Engineer: The target is the bacterial addiction module toxin RelE: MRVFKTKPFTRFARKEGINDAKLVEAVLEMEKGLDVVDMGGGLFKKRVARPGGGKRGGYRTAIAYREGMRSVFLHGFPKNDKANLTDEELAQLKKFAKLYL

The starting minibinder is: QKPEPVLEIEVRFLKKSGKILVIIFKPDVTNKNYKKYKKKLKKKFKGVKFKVKDNKLYLIAKTMKEALAVIFEVYDLVYAQ

A model of the two together, with the target as the first chain:
């Protein structure tokens, strides 16, 4: 499994204190189907655990994922973000995911 | 402690040419470490332009499919040591 992150995601991760070890851990959990939502078209929404916090308080991330091949962290959502993506946000993220898959 | 095998990338679509620019930001790509795999990379992807600048690897490919193939090869070359 190859793990990638985009520049915009890197800015989010640095701001929120999410290190690369947490990203690798999240991909391993994703391969097991833990705390992941299939959004279609190879796009997945995945919670990444906070340092010292439980999964409930974790960060929501958008990942372009092809099992056994690659995972690309595309986007991170702030803690105070809405529970669901708008249709437009989802369509844009699906478009980005398709580019990496 | 060794760095985790996560490659930081950016992909841009070049409007004028219709080509794909990829920038690899991390881990750092220096002229010294690039020399280790430069020949293999250029031989495998003859249609792709490569440049190292400011500890980053820049590449220009004709299609997104070609760009992805290069990115995966770079990943394997960087982390296969």
């Amino acid at each position: 499994m190859r793990v990638f992150k985009t520049k915009p995601f890197t800015r989010f991760a640095r701001k929120e204190g999410i290190n690369d070890a947490k990203l690798v851990e999240a991909v391993l959990e994703m391969e097991k189907g833990l705390d992941v939502v299939d959004m279609g078209g190879g796009l997945f929404k995945k919670r990444v655990a906070r340092p010292g916090g439980g999964k409930r308080g974790g960060y929501r991330t958008a990942i372009a994922y092809r099992e056994g091949m690659r995972s690309v962290f595309l986007h991170g959502f702030p803690k105070n973000d809405k529970a669901n993506l708008t249709d437009e946000e989802l369509a844009q993220l699906k478009k980005f995911a398709k580019l990496y898959l | 402690q060794k760095p985790e095998p996560v490659l930081e990338i950016e992909v841009r679509f070049l409007k004028k040419s219709g080509k794909i620019l990829v920038i690899i930001f991390k881990p750092d790509v220096t002229n010294k470490n690039y020399k280790k795999y430069k020949k293999k990379l250029k031989k495998k992807f003859k249609g792709v332009k490569f440049k190292v600048k400011d500890n980053k690897l820049y590449l220009i490919a004709k299609t997104m499919k070609e760009a992805l193939a290069v990115i995966f090869e770079v990943y394997d070359l960087v982390y296969a040591q």

Analyst: All structures and outcomes here are computed, so any statement about binding is a prediction from a modeled interface, not a measurement.

Engineer: What happens with E10F? The binder's E10, on its first strand, only grazes target K7.

Analyst: It scores below the parent, the best design so far, and has no reliable pose. Such a faint original contact does little to explain the drop.

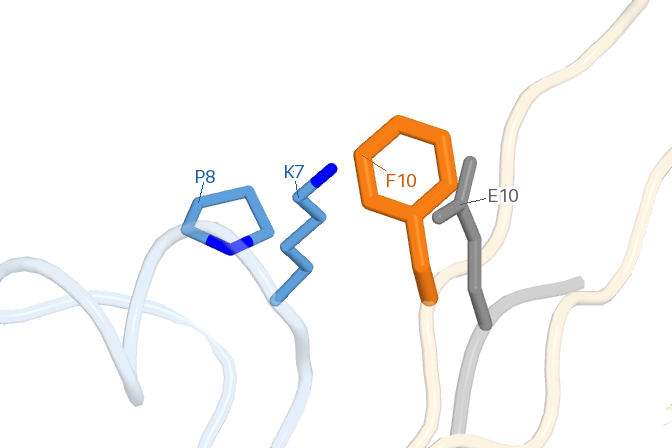
E10F near target K7 and P8, with the old side chain gray, the new one orange and target residues blue. In every panel, a dashed line is a polar contact in that particular model; the text counts only contacts that most of the models share.

Engineer: What about V6F? V6 sits in the loop before that strand, against target V3, F4, K5 and D20.

Analyst: This variant scores far below the parent and cannot be placed confidently. Valine's niche is probably too tight for a phenyl ring.

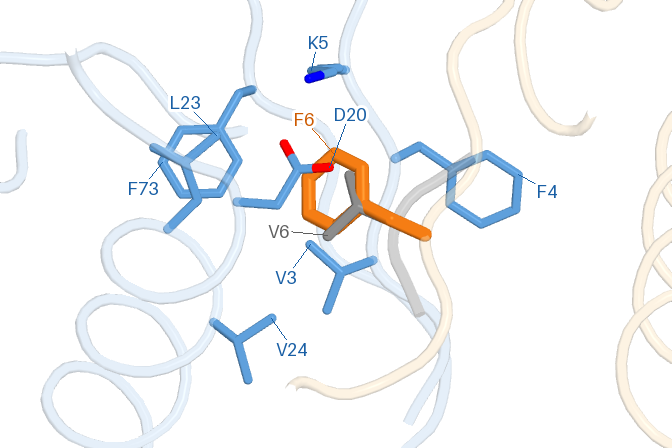
V6F among target V3, F4, K5 and D20.

Engineer: On the binder's second helix, Y75 rests on target R2 and F4. How does Y75K do?

Analyst: Far below the parent, with no dependable pose. Lysine would bring a positive charge close to target R2, so repulsion is a plausible cause.

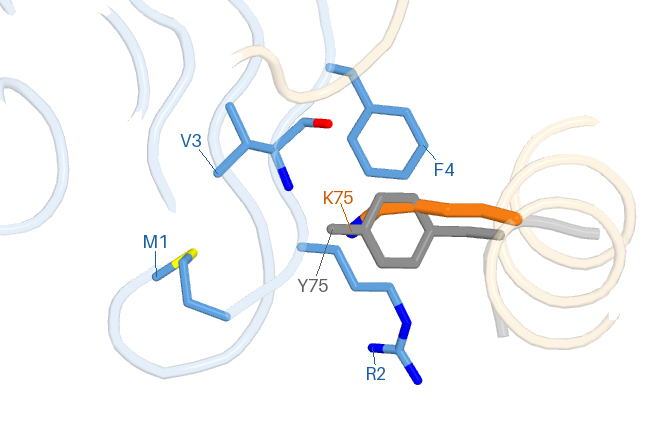
Y75K beside target R2 and F4.

Engineer: Suppose P5V, V6I, E8D and Y75H come together. Loop residue P5 brushes target V3 and V24, strand residue E8 touches target K5 and T10, and V6 and Y75 sit as before.

Analyst: The combination scores far below the parent, and its placement is uncertain. Isoleucine may crowd position 6, but the four effects cannot be separated.

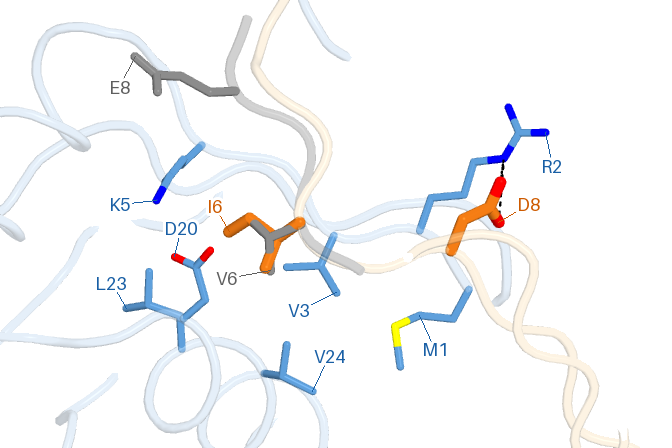
V6I and E8D near target V3, K5 and D20.

Engineer: And Y75P, replacing the ring that lies against target R2 and F4?

Analyst: It scores about level with the parent, which stays. Proline touches both residues, so the ring appears dispensable, although proline usually strains a helix. Binder E8 gains target K7, while binder F25 loses it and binder E4 leaves target D20 and A21.

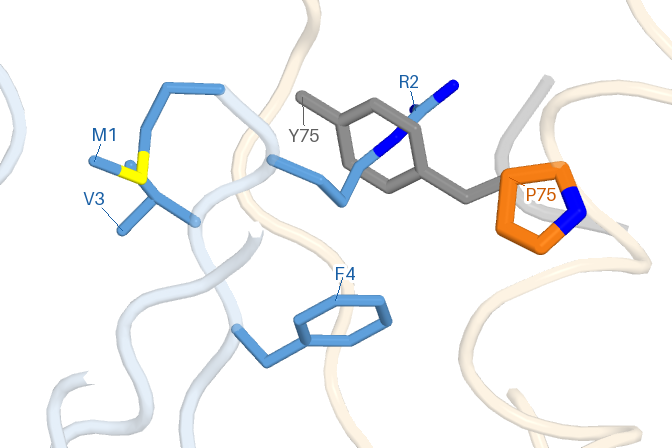
Y75P beside target R2 and F4.

Engineer: What about E4K, I9V, F72L and Y75L? Loop residue E4 meets target D20 and A21. Strand residue I9 touches target F4 and Y100 and forms backbone hydrogen bonds with target K5 and K7. On the helix, F72 and Y75 contact target R2 and F4, with F72 also reaching R70.

Analyst: The score falls far below the parent's, and no convincing pose emerges. Smaller side chains at 9, 72 and 75 could loosen the fit around target F4, though no one substitution can be blamed.

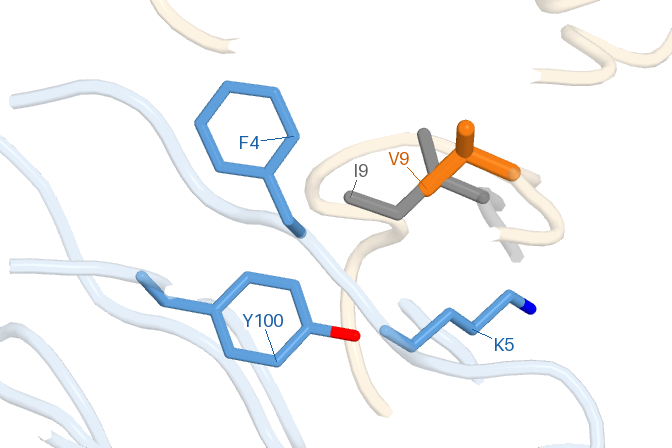
I9V near target F4, K5 and Y100.

Engineer: How does F72E fare, given that F72 lies against target R2, F4 and R70?

Analyst: It scores far above the parent and becomes the new one. E72 gives up target F4 but forms salt bridges with R2 and R70. A carboxylate likely suits those two arginines better than a neutral ring does. Binder P5, M64 and L68 also pick up target V24, Y100 and R70 respectively, while binder F25 loses target K7.

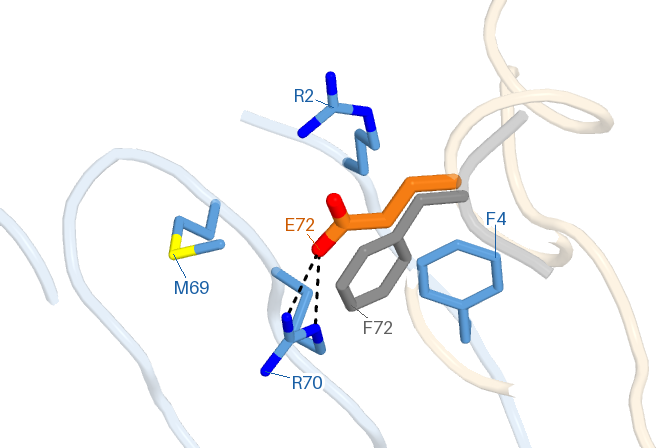
F72E with target R2, F4, M69 and R70.

Engineer: On that helix, L68 now touches target R70 and Y100. What does L68I do?

Analyst: The score is essentially unchanged, so leucine stays. Isoleucine keeps both contacts, and binder E72 additionally nestles against target R70. Either hydrophobic shape seems to fit.

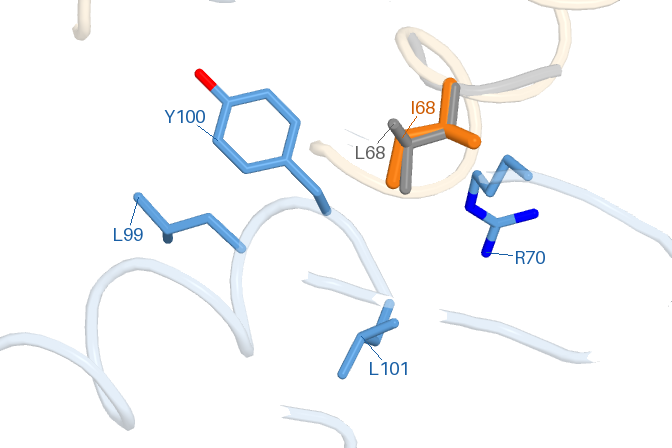
L68I near target R70 and Y100.

Engineer: Consider P5V, M64R, E72P and Y75E. P5 touches target V24. Along the helix, M64 covers target L99 and Y100, E72 bridges the target arginines, and Y75 meets target R2, V3 and F4.

Analyst: That variant scores far below the parent and docks differently. V5 moves to target F4 and Y100, R64 has no lasting contact, and P72 lands on target A21. E75 touches target N19 and hydrogen-bonds to the backbone of D20, whose like charge is close by. Losing the salt bridges plausibly contributes, but is not isolated.

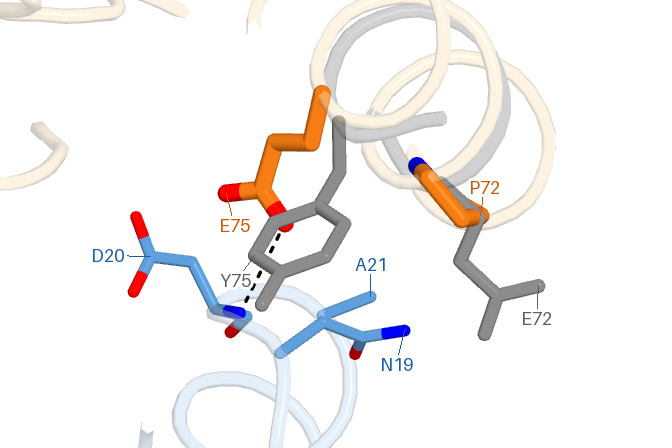
Y75E and E72P with target N19, D20 and A21.

Engineer: What of E4F, L7E, I9Y and D76Q? E4 touches target D20 and A21. Strand residues L7 and I9 flank target F4 and pair with the target's backbone, and helix residue D76 forms a salt bridge with target R2.

Analyst: Together they score far below the parent, without a trustworthy pose. Charge and bulk beside target F4, plus a removed salt bridge, offer several possible causes.

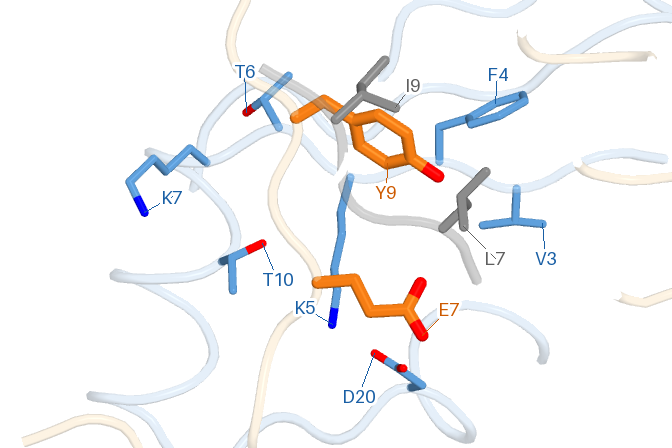
I9Y and L7E along target V3, F4, K5 and K7.

Engineer: How about E10Y, V11L, F13L and I71L? Strand residues E10, V11 and F13 touch target K7, Y100 and L99 respectively, and helix residue I71 touches target F4.

Analyst: This one scores on a par with the parent and is not kept. L11 and L71 preserve their contacts, while Y10 and L13 make no stable ones. Binder F25 regains target K7, and binder M64 loses target Y100. This end of the strand seems fairly tolerant, even of a ring at 10 in this context.

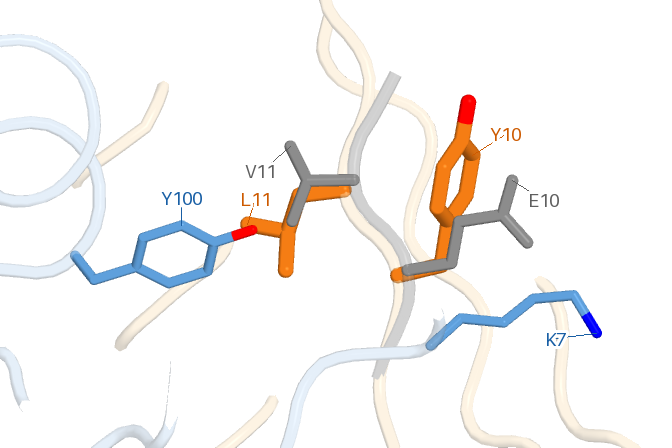
V11L and E10Y near target K7 and Y100.

Engineer: V6 is tucked against target V3, K5 and D20. What happens with V6R?

Analyst: It scores far below the parent. The binder adopts another pose, where R6 makes only a backbone hydrogen bond with target K5. Arginine could in principle pair with target D20, but is probably too long for this niche.

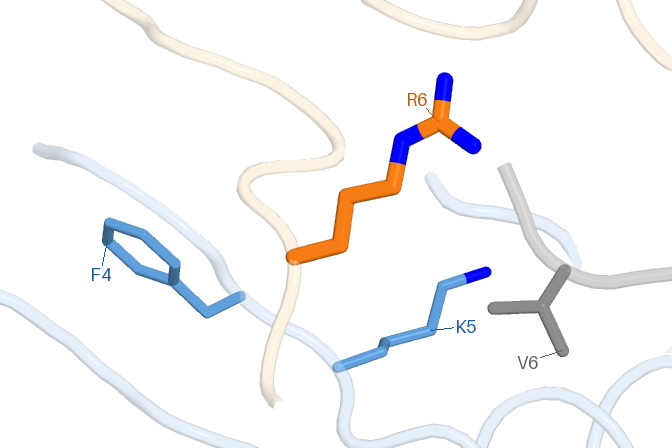
V6R with target F4 and K5.

Engineer: And L7F, V11T, M64F and Y75V? L7 touches target F4 and bonds to the backbone of V3 and K5. V11 touches target Y100, M64 target L99 and Y100, and Y75 target R2, V3 and F4.

Analyst: The set comes in far below the parent. F7 keeps leucine's contacts and T11 hydrogen-bonds to target Y100, but F64 loses target Y100 and V75 loses target V3. Binder E4 and P5 also let go of the target. Those losses may outweigh the new bond, though their source is unclear.

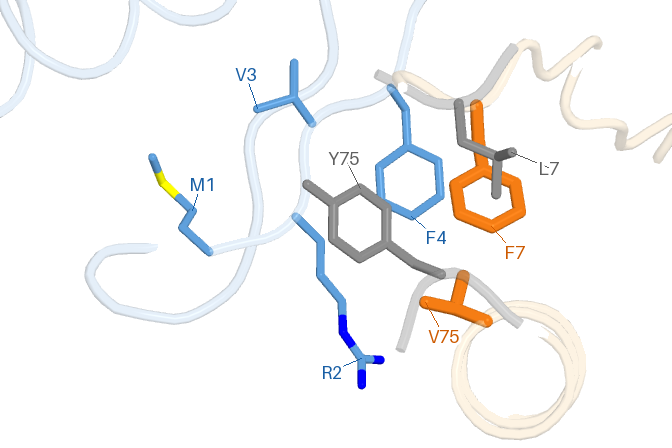
L7F and Y75V near target R2, V3 and F4.

Engineer: What about P3K, E4P, Y34W and Y75S? Loop residue P3 and first-helix residue Y34 have no consistent target contact. E4 touches target D20 and A21, and Y75 target R2, V3 and F4.

Analyst: This variant scores above the parent, and all four substitutions carry forward. K3 skims target A21, P4 settles on target M1 and V24, and W34 remains without a steady contact. S75 retains target R2 and F4, and binder E72 adds target M69. Proline may stiffen the loop while removing an acid near target D20, but the credit belongs to the group.

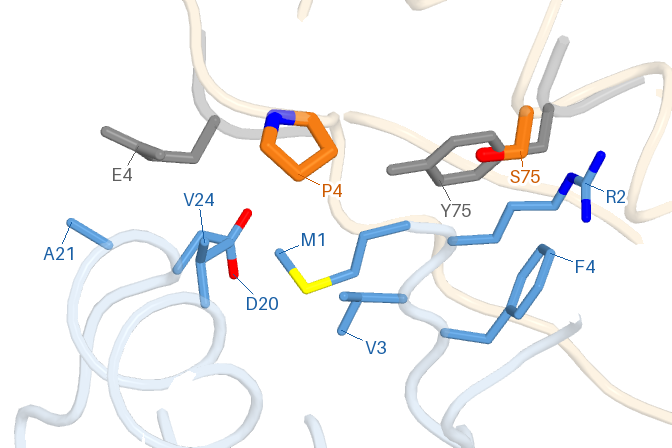
Y75S and E4P with target M1, R2, F4, D20 and V24.

Engineer: How do E8F, E10W, V11I and L68I fare? E8 touches target K5, K7 and T10, and E10 now forms a salt bridge with target K7. V11 and L68 meet target Y100, with L68 also on R70.

Analyst: They score far below the parent and yield no credible pose. L68I alone was neutral earlier, so suspicion falls more on the strand substitutions, particularly replacing two acids beside target lysines with bulky rings.

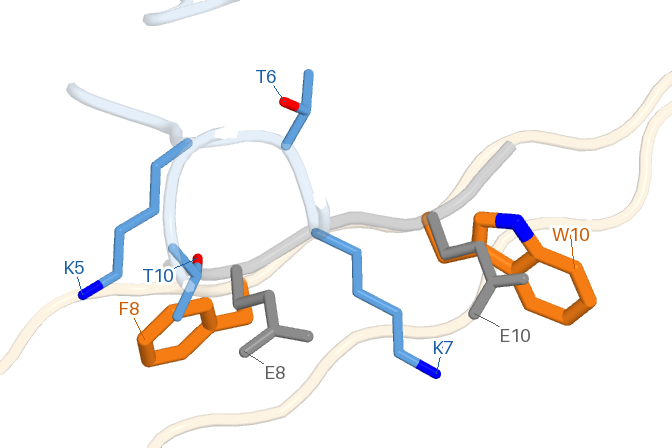
E8F and E10W near target K5, K7 and T10.

Engineer: What does V6A do to valine's fit against target V3, K5 and D20?

Analyst: It scores far below the parent. The pose slips, and A6 only grazes target K5. Binder I9 loses its backbone bond to target K7, while binder M64 and E72 lose target Y100 and M69. Alanine likely underfills a niche that larger residues overfill.

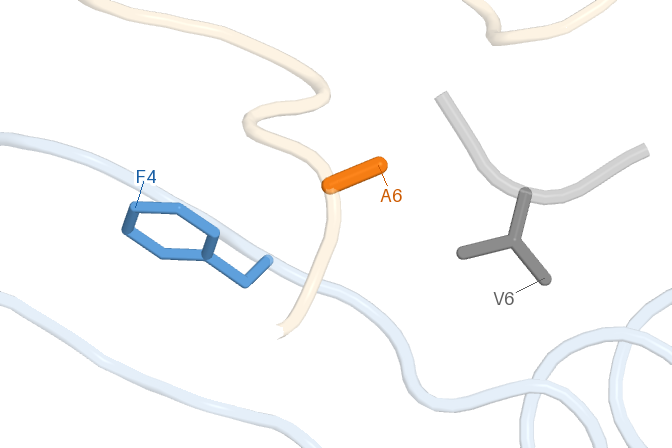
V6A near target F4.

Engineer: Which design is best overall?

Analyst: The one carrying F72E plus P3K, E4P, Y34W and Y75S. It scores far above the start, with a confidently predicted interface: QKKPPVLEIEVRFLKKSGKILVIIFKPDVTNKNWKKYKKKLKKKFKGVKFKVKDNKLYLIAKTMKEALAVIEEVSDLVYAQ

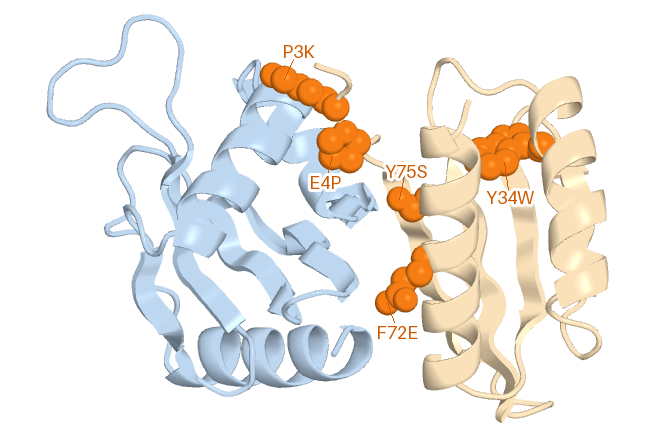
The final complex, with the target pale blue, the binder pale orange and side chains that differ from the start as orange spheres.

Engineer: What does this target want from a binder?

Analyst: The predictions favor a strand whose L7 and I9 pair with the backbone of target V3, K5 and K7, preceded by a snug valine at 6. Hydrophobic binder residues at 7, 9 and 71 cover target F4, while those at 11, 13, 64 and 68 cover target L99 and Y100.

Acids suit the target's basic residues. The clearest case is binder E72 between target R2 and R70, supported by binder D76 at target R2 and binder E8 and E10 near the target lysines. Binder position 75 can be small, and proline fits at 4, though that change was never isolated.

The predictions argue against shrinking or enlarging binder V6 and against lysine at 75. Less certainly, they disfavor combinations that strip away those acids or put charge and bulk beside target F4.